Engineering a nanobody against the ribonuclease P protein component

The target is the ribonuclease P protein component from Selenomonadaceae: MNKLRYTLPRARMIKRRGDFQLVYHKGRSVPGRRMILYVLRDPRVAGKVGFAAGKKLGCAAVRSRTKRLMREAYRLMQHDLRQDVGILLVGRAGLAACKMQDAADELRNLARRAKILAAGRTARAEEQL

The starting nanobody, numbered sequentially along the chain, is: EVQLVESGGGVVQPGGSLRLSCAASGFNFEYHAMSWVRQAPGKGPEWVSSISGDGGSTLYADSVKGRFTISRDNSKNTLYLQMNSLRPEDTALYYCARDPIADLPLDSSYSSQGTLVTVSS

In silico complex, binder last:
């Protein structure tokens, strides 16, 4: 049975402040309406993902839901993404009021624009040059 | 250290135009989305517009769409906001930001002062 795993283990998470700062300062960012995607090709963070929700978004419940929506969107499409990049997703106002499908659709659009879609996708063919 | 320096504010009549600039240093400007944010007297910050690092994607708040144009010149490390058809409600302190990490303790060197725009007859 050929079945992809959709777990997001802790080892795949960016947890250190220095690694977050590396992706934030040195990575490319692509803005979306409800989140921003930061991408860095660097062995230190390759294959890892981080999530952030600033205090200006609202109370702890709003920030937690914002991160959960981004985490779930990433978890479901993680096999569609290049493995040589580190990714930071930063929530914007209003994401907590959206459905998970809205977050997933936006993340896919951002990934396409950032050219980090993996092999077997049109974006991967564009990135091989 | 990140430095963002705004300029181009002033006093204009309703219907007038202004062009704001933001000179950036201390980071790879061309890699970062940038934003304009404004704060009217007695109000909290309001996001105005964002632009991707390469300039290929722009976003606007509904209140300014069609009147404001965000742009950037990566060879000069400069962000711009062209503001046309200005209204009294556009009166605010305008500042640029690296979008949208205001609450993350990743940037300790914000030096943005903002530039004041006043729209009055």

Every structure and binding outcome here is a computational prediction, and none comes from an experiment.

Predicted binding for the R98I+D99H+D103K mutant seems weaker than for the starting design, which remains the incumbent. The swaps remove an arginine and two aspartates from the binder's CDR3 loop. Neither design docks reliably, so contacts cannot explain the difference.

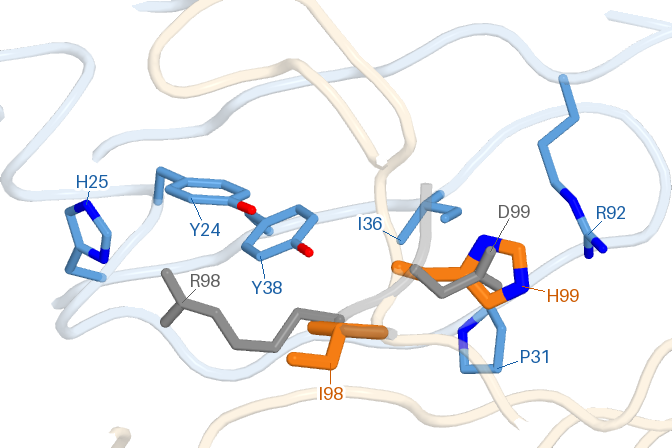
R98I and D99H, with old side chains in gray, new ones in orange, and target residues including Y24, H25 and Y38 in blue. Throughout, dashed lines are the polar contacts of just the one model drawn; the text counts only contacts that most of the models share.

For S50G+R98D+D103N, the prediction is that binding goes down. These swaps trim the start of CDR2 and alter the charges of CDR3, again without a trustworthy complex to interpret.

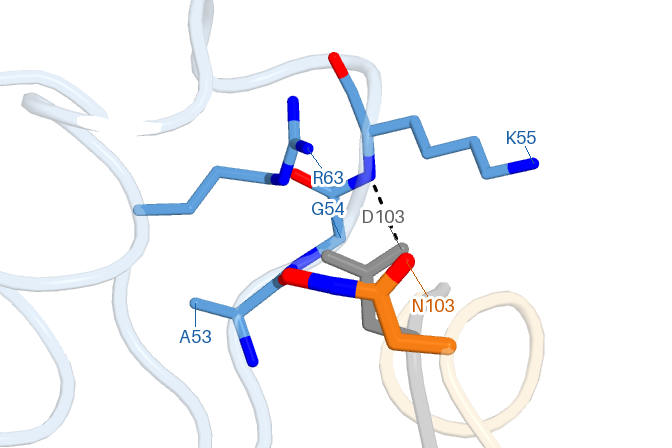
D103N with target G54, K55 and R63, the old binder overlaid on the new pose.

The H32K+S52D mutant is expected to bind far more tightly, and it becomes the incumbent. A defined complex now appears. In CDR1, K32 hydrogen-bonds to the target backbone at Y24, H25 and G27, while D52 in CDR2 rests against target P31. A long, positive lysine plausibly suits the carbonyls exposed where a target helix ends, although neither swap is tested alone.

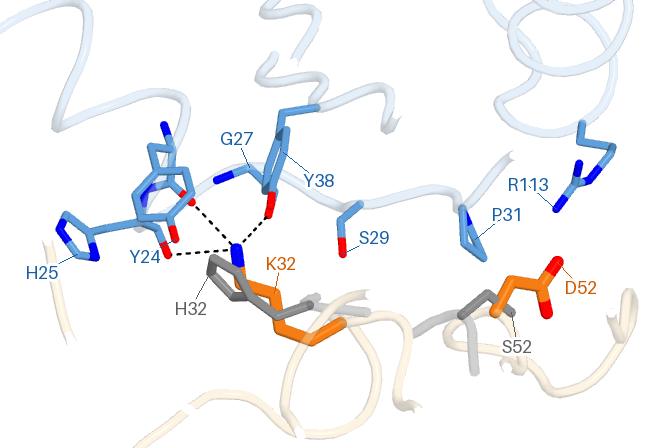
H32K and S52D with target Y24, H25, G27 and P31.

Carrying S57G+D99N+P100S, the nanobody is predicted to be a weaker binder than the incumbent. Glycine at CDR2 position 57 gives up the hydrogen bond to target R113. Binder N99 still bonds to target S29 but no longer to Y38, and binder S100 loses proline's packing against target P31, I36 and R92. Contacts also shift elsewhere, so the cost may be shared.

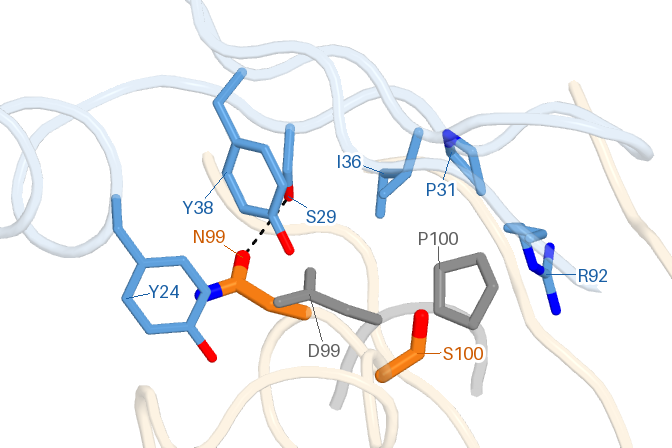
D99N and P100S with target S29, I36 and Y38.

E30D+A33Y+D103E may, by the computation, leave the binder far less potent, and it no longer docks convincingly. Binder E30 only grazes the target and D103 meets its G54–K56 loop, whereas binder A33 sits snugly against target S29 and P31. A tyrosine probably cannot fit there.

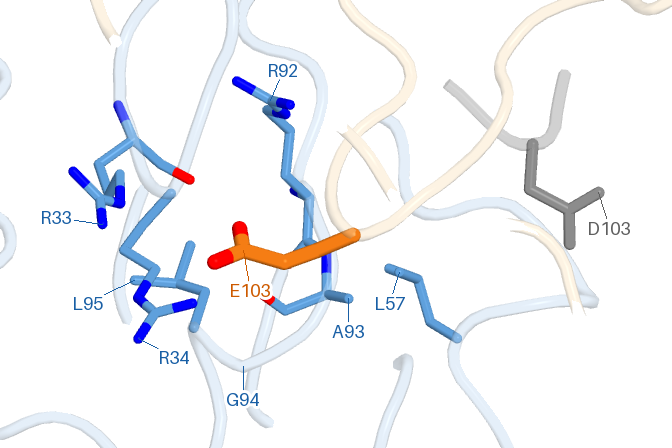
D103E with target R33, R34 and R92, the mutant overlaid on the earlier pose.

Modelled binding for R98K+D103E seems level with the incumbent, which stays. Either basic residue at binder position 98 just brushes target H25. Binder E103 loses the aspartate's packing and its hydrogen bonds to the backbone of target K55 and K56, suggesting that these contacts are dispensable.

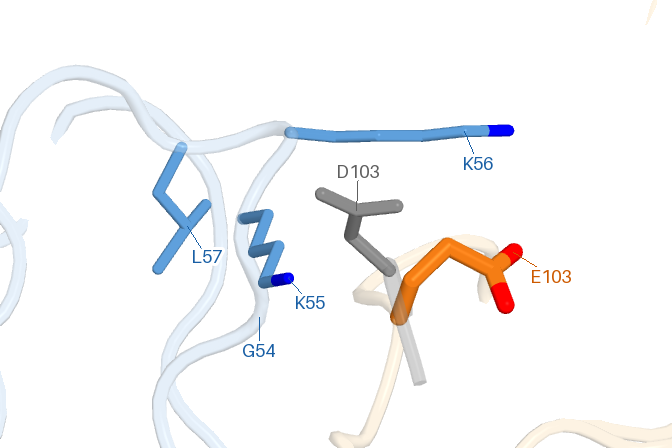
D103E with target G54, K55 and K56.

The computed call for S50F+D99S+L104K is that binding is sharply down, with no dependable placement. Phenylalanine may crowd target P31, where the small serine fits. The mutant also removes the carboxylate that bonds to target S29 and Y38, and puts a charge where leucine meets the target's hydrophobic V90.

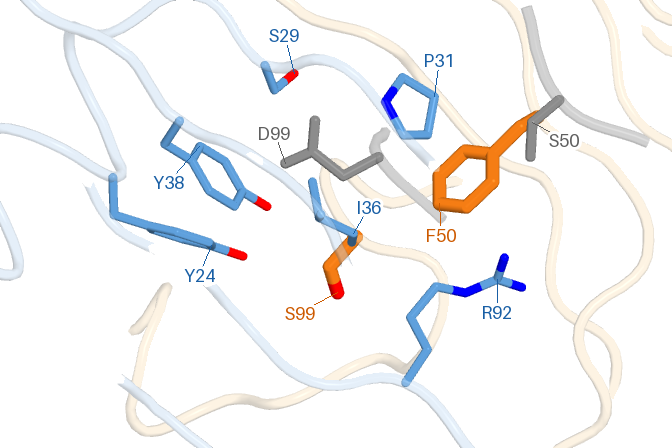
D99S and S50F with target S29, P31 and Y38.

The I51P+D99I+D103E mutant is predicted to bind far less tightly, and its position on the target becomes uncertain. Since D103E is tolerated alongside R98K, suspicion falls on the others. Isoleucine cannot make the side-chain hydrogen bonds of binder D99, and proline may distort the strand leading into CDR2.

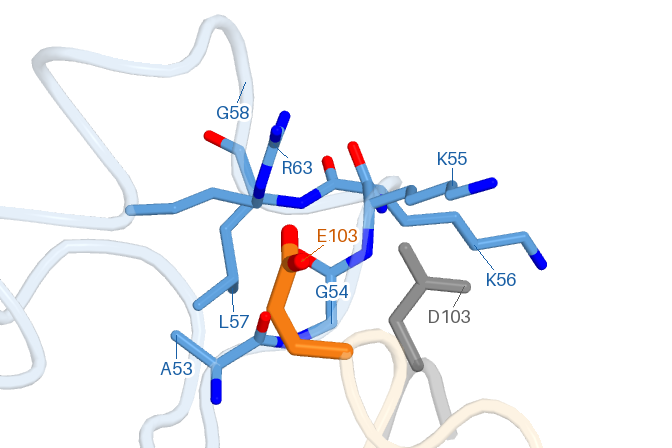
D103E with target G54, K55 and K56, the mutant overlaid on the earlier pose.

With S57G+P100R+D107S, the nanobody is probably a weaker binder in the model. The hydrogen bond to target R113 disappears again. Binder R100 only skims target I36, R92 and A93, bringing like charges together where proline packed. Binder D107 has little contact to lose.

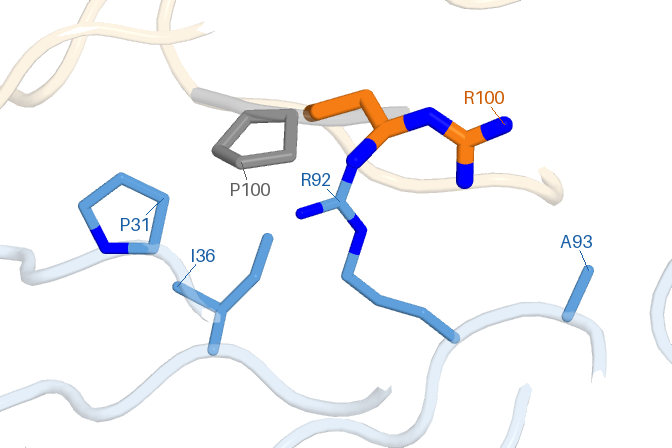
P100R with target P31, I36, R92 and A93.

D52W+D99P+D103N is expected to render the binder far less potent, and no credible complex forms. Tryptophan may be too large beside target P31, while proline removes the side-chain bonds to target S29 and Y38 and constrains CDR3.

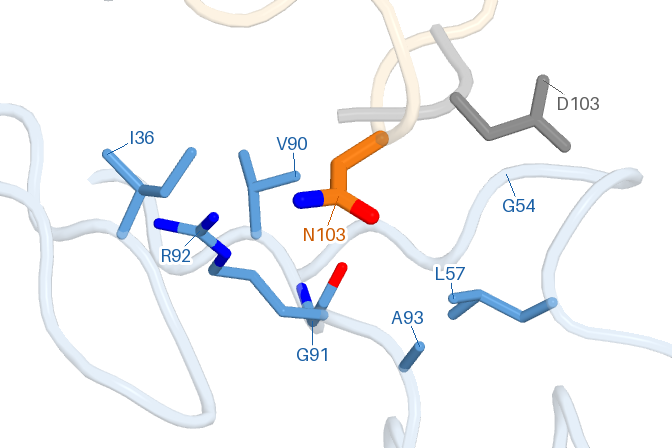
D103N with target G54, V90 and R92.

Predicted binding for Y31F+S57T+L106D seems stronger than for the incumbent, and all three swaps are kept. Binder F31 preserves the packing against target R28 and the backbone bond to S29. Binder T57 retains the hydrogen bond to target R113 and adds packing, presumably through its methyl group. Binder D106 trades leucine's contacts with target F20, Q21 and Y24 for a salt bridge to R17 and a hydrogen bond to Q21 on the same helix.

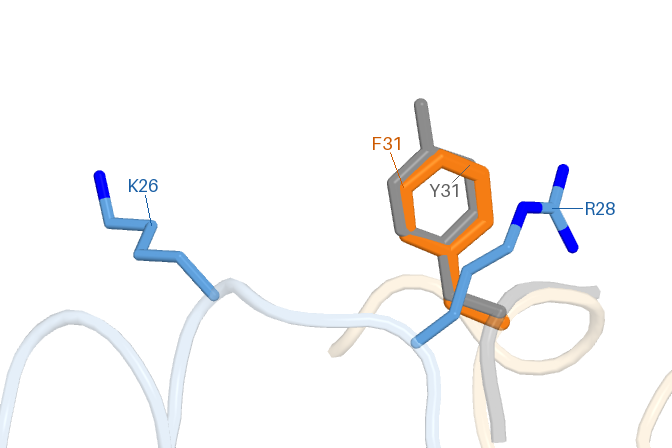
Y31F with target K26 and R28.

For I101V+D106S+S108G, the forecast is that binding is flat, so the incumbent stands. Binder V101 loses the packing against target I36 and V90, S106 loses the salt bridge to target R17, and G108 sheds a marginal contact. Neither that packing nor the salt bridge appears essential.

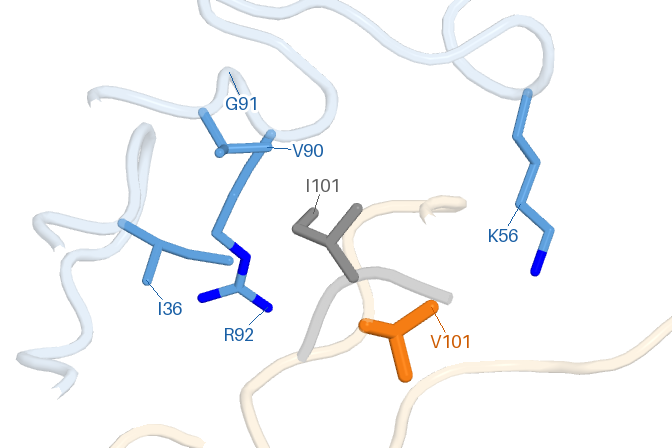
I101V with target I36, V90 and R92.

The R98G+I101P+D106Y mutant should, on prediction, bind less tightly than the incumbent. Binder G98 drops a hydrogen bond to target H25, P101 leaves target I36 and V90, and Y106 replaces polar contacts with packing against target F20 and Q21. The previous mutant tolerates similar losses at 101 and 106, so the missing arginine or an altered loop shape is the likelier cause.

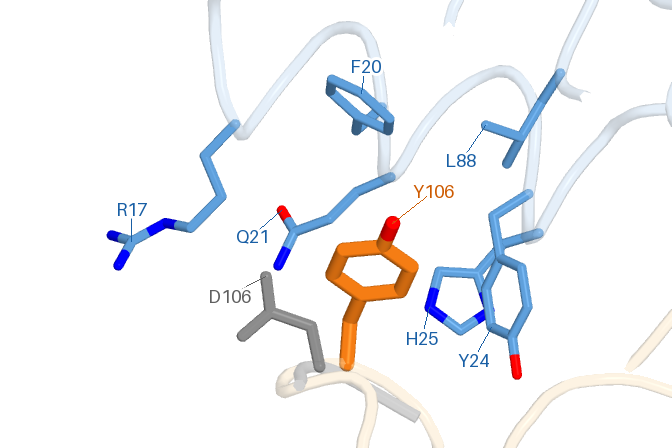
D106Y with target R17, F20 and Q21.

Carrying D99I+P100V+L104M, the nanobody is modelled as a much weaker binder. Its I99 lies against target I36 instead of engaging S29 and Y38, its V100 makes no lasting contact, and its M104 moves from target V90 toward F20. Losing the polar anchor at 99 is a reasonable explanation.

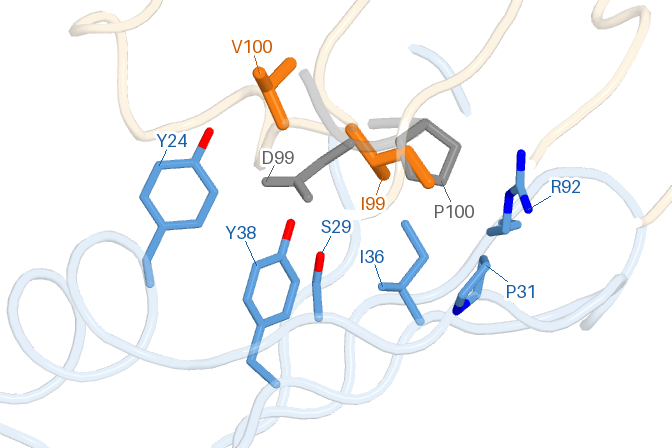
D99I and P100V with target S29, I36 and Y38.

P100G+D103E+P105F may make the binder more potent, according to the prediction, and this mutant takes over as incumbent. Binder P105 has no stable contact, whereas F105 lays its ring against target F20 and Y24. This aromatic packing may outweigh the contacts surrendered with target I36 at position 100 and target G54 at position 103. Removing two prolines may also let CDR3 settle differently.

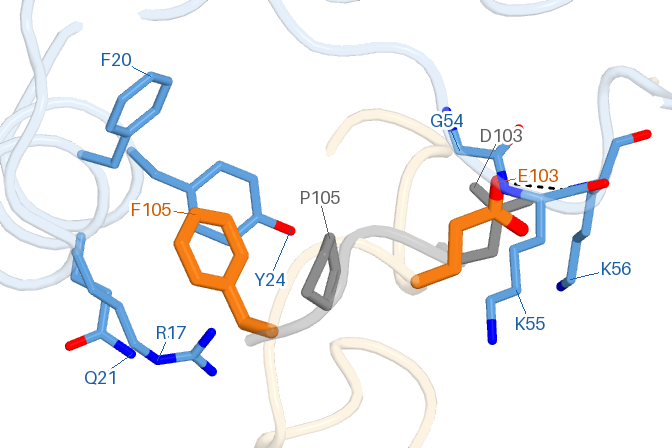
D103E and P105F with target F20, Y24 and K56.

Computed binding for F31E+S35Q+T57Q seems far weaker than for the incumbent. Binder E31 keeps its backbone bond, and Q35 makes no regular contact, but Q57 loses the hydrogen bond to target R113. Binder D99, though unchanged, lets go of target S29, bonds to Y38 through its own backbone instead, and pairs with target R92. The larger residue at 35 may be displacing it.

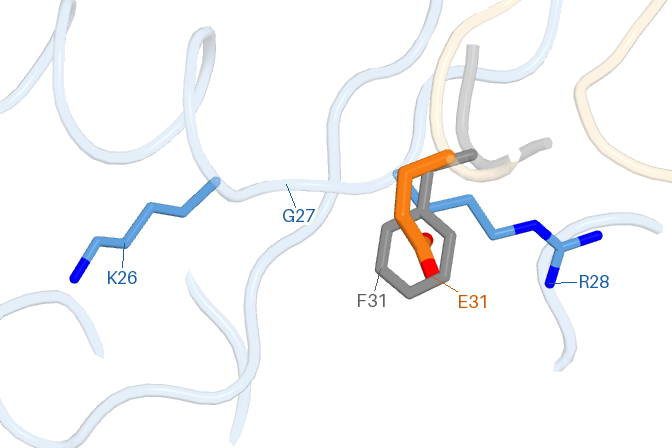
F31E with target K26, G27 and R28.

The call for I101G+A102H+D107G is that predicted binding is up, and the swaps are carried forward. Their own contacts do not explain this: binder G101 abandons target I36, V90 and R92, H102 only grazes target Y24, and position 107 remains uninvolved. Elsewhere, binder R98 gains hydrogen bonds to target H25 and the Y24 backbone, and binder S109 bonds to target Y24. The glycines perhaps let CDR3 fit the helix better.

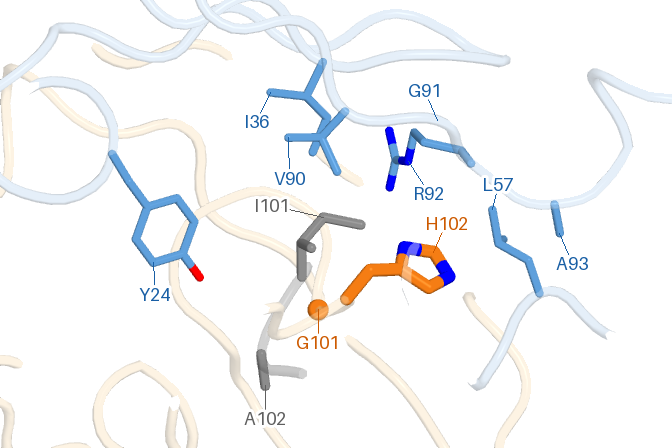
I101G and A102H with target Y24, I36 and V90.

The K32Q+A33L+F105W mutant is expected to bind far less tightly, with no reliable docking, and is discarded. Glutamine removes the binder's positive charge at the end of the target helix, leucine probably crowds target S29 and P31, and tryptophan enlarges a ring already seated against target R17, Q21 and Y24. Their effects cannot be separated.

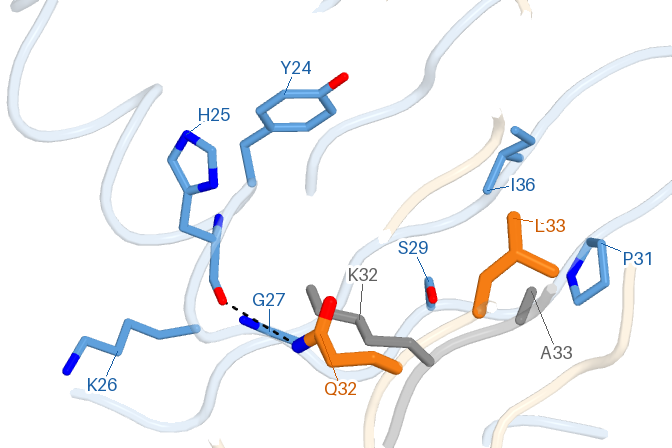
K32Q and A33L with target Y24, H25, S29 and P31.

The best design carries Y31F+H32K+S52D+S57T+P100G+I101G+A102H+D103E+P105F+L106D+D107G. It has a confidently modelled interface and is predicted to bind far better than the start.

Its sequence is: EVQLVESGGGVVQPGGSLRLSCAASGFNFEFKAMSWVRQAPGKGPEWVSSIDGDGGTTLYADSVKGRFTISRDNSKNTLYLQMNSLRPEDTALYYCARDGGHELFDGSSYSSQGTLVTVSS

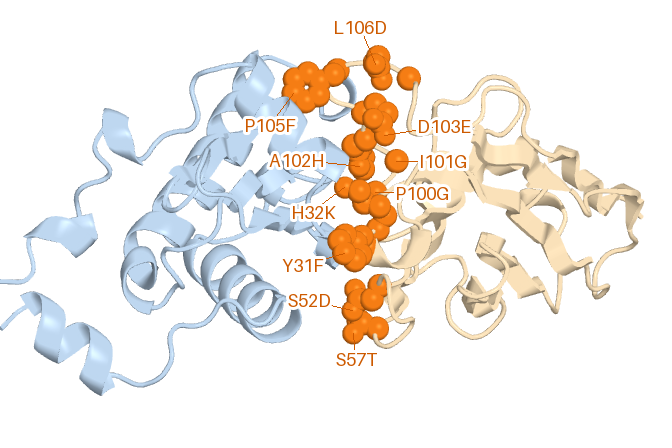
The whole final complex, with the target in pale blue, the binder in pale orange, and side chains that differ from the start as orange spheres.

Against this target, the predictions favor a binder that grips the helix end at Y24–G27 and the strand that follows. In the binder, that means lysine at 32, backbone bonds from 31 and 33 to target S29, compact residues at 33, 50 and 52 around target P31, and aspartate at 99 for target S29 and Y38. They also favor a small hydroxyl-bearing residue at 57 for target R113, while binder W47 and L59 lie against the target loop around R33. In CDR3, the preferred combination is a basic residue at 98, leucine at 104 against target A52 and V90, and phenylalanine at 105 on the helix, within a glycine-rich loop. Binder positions 101, 103 and 106 are more forgiving.

The predictions disfavor bulk at binder positions 33, 50 and 52, loss of the hydroxyl at 57, and every tested replacement of D99. Because the swaps always come in groups, each of these preferences remains an inference.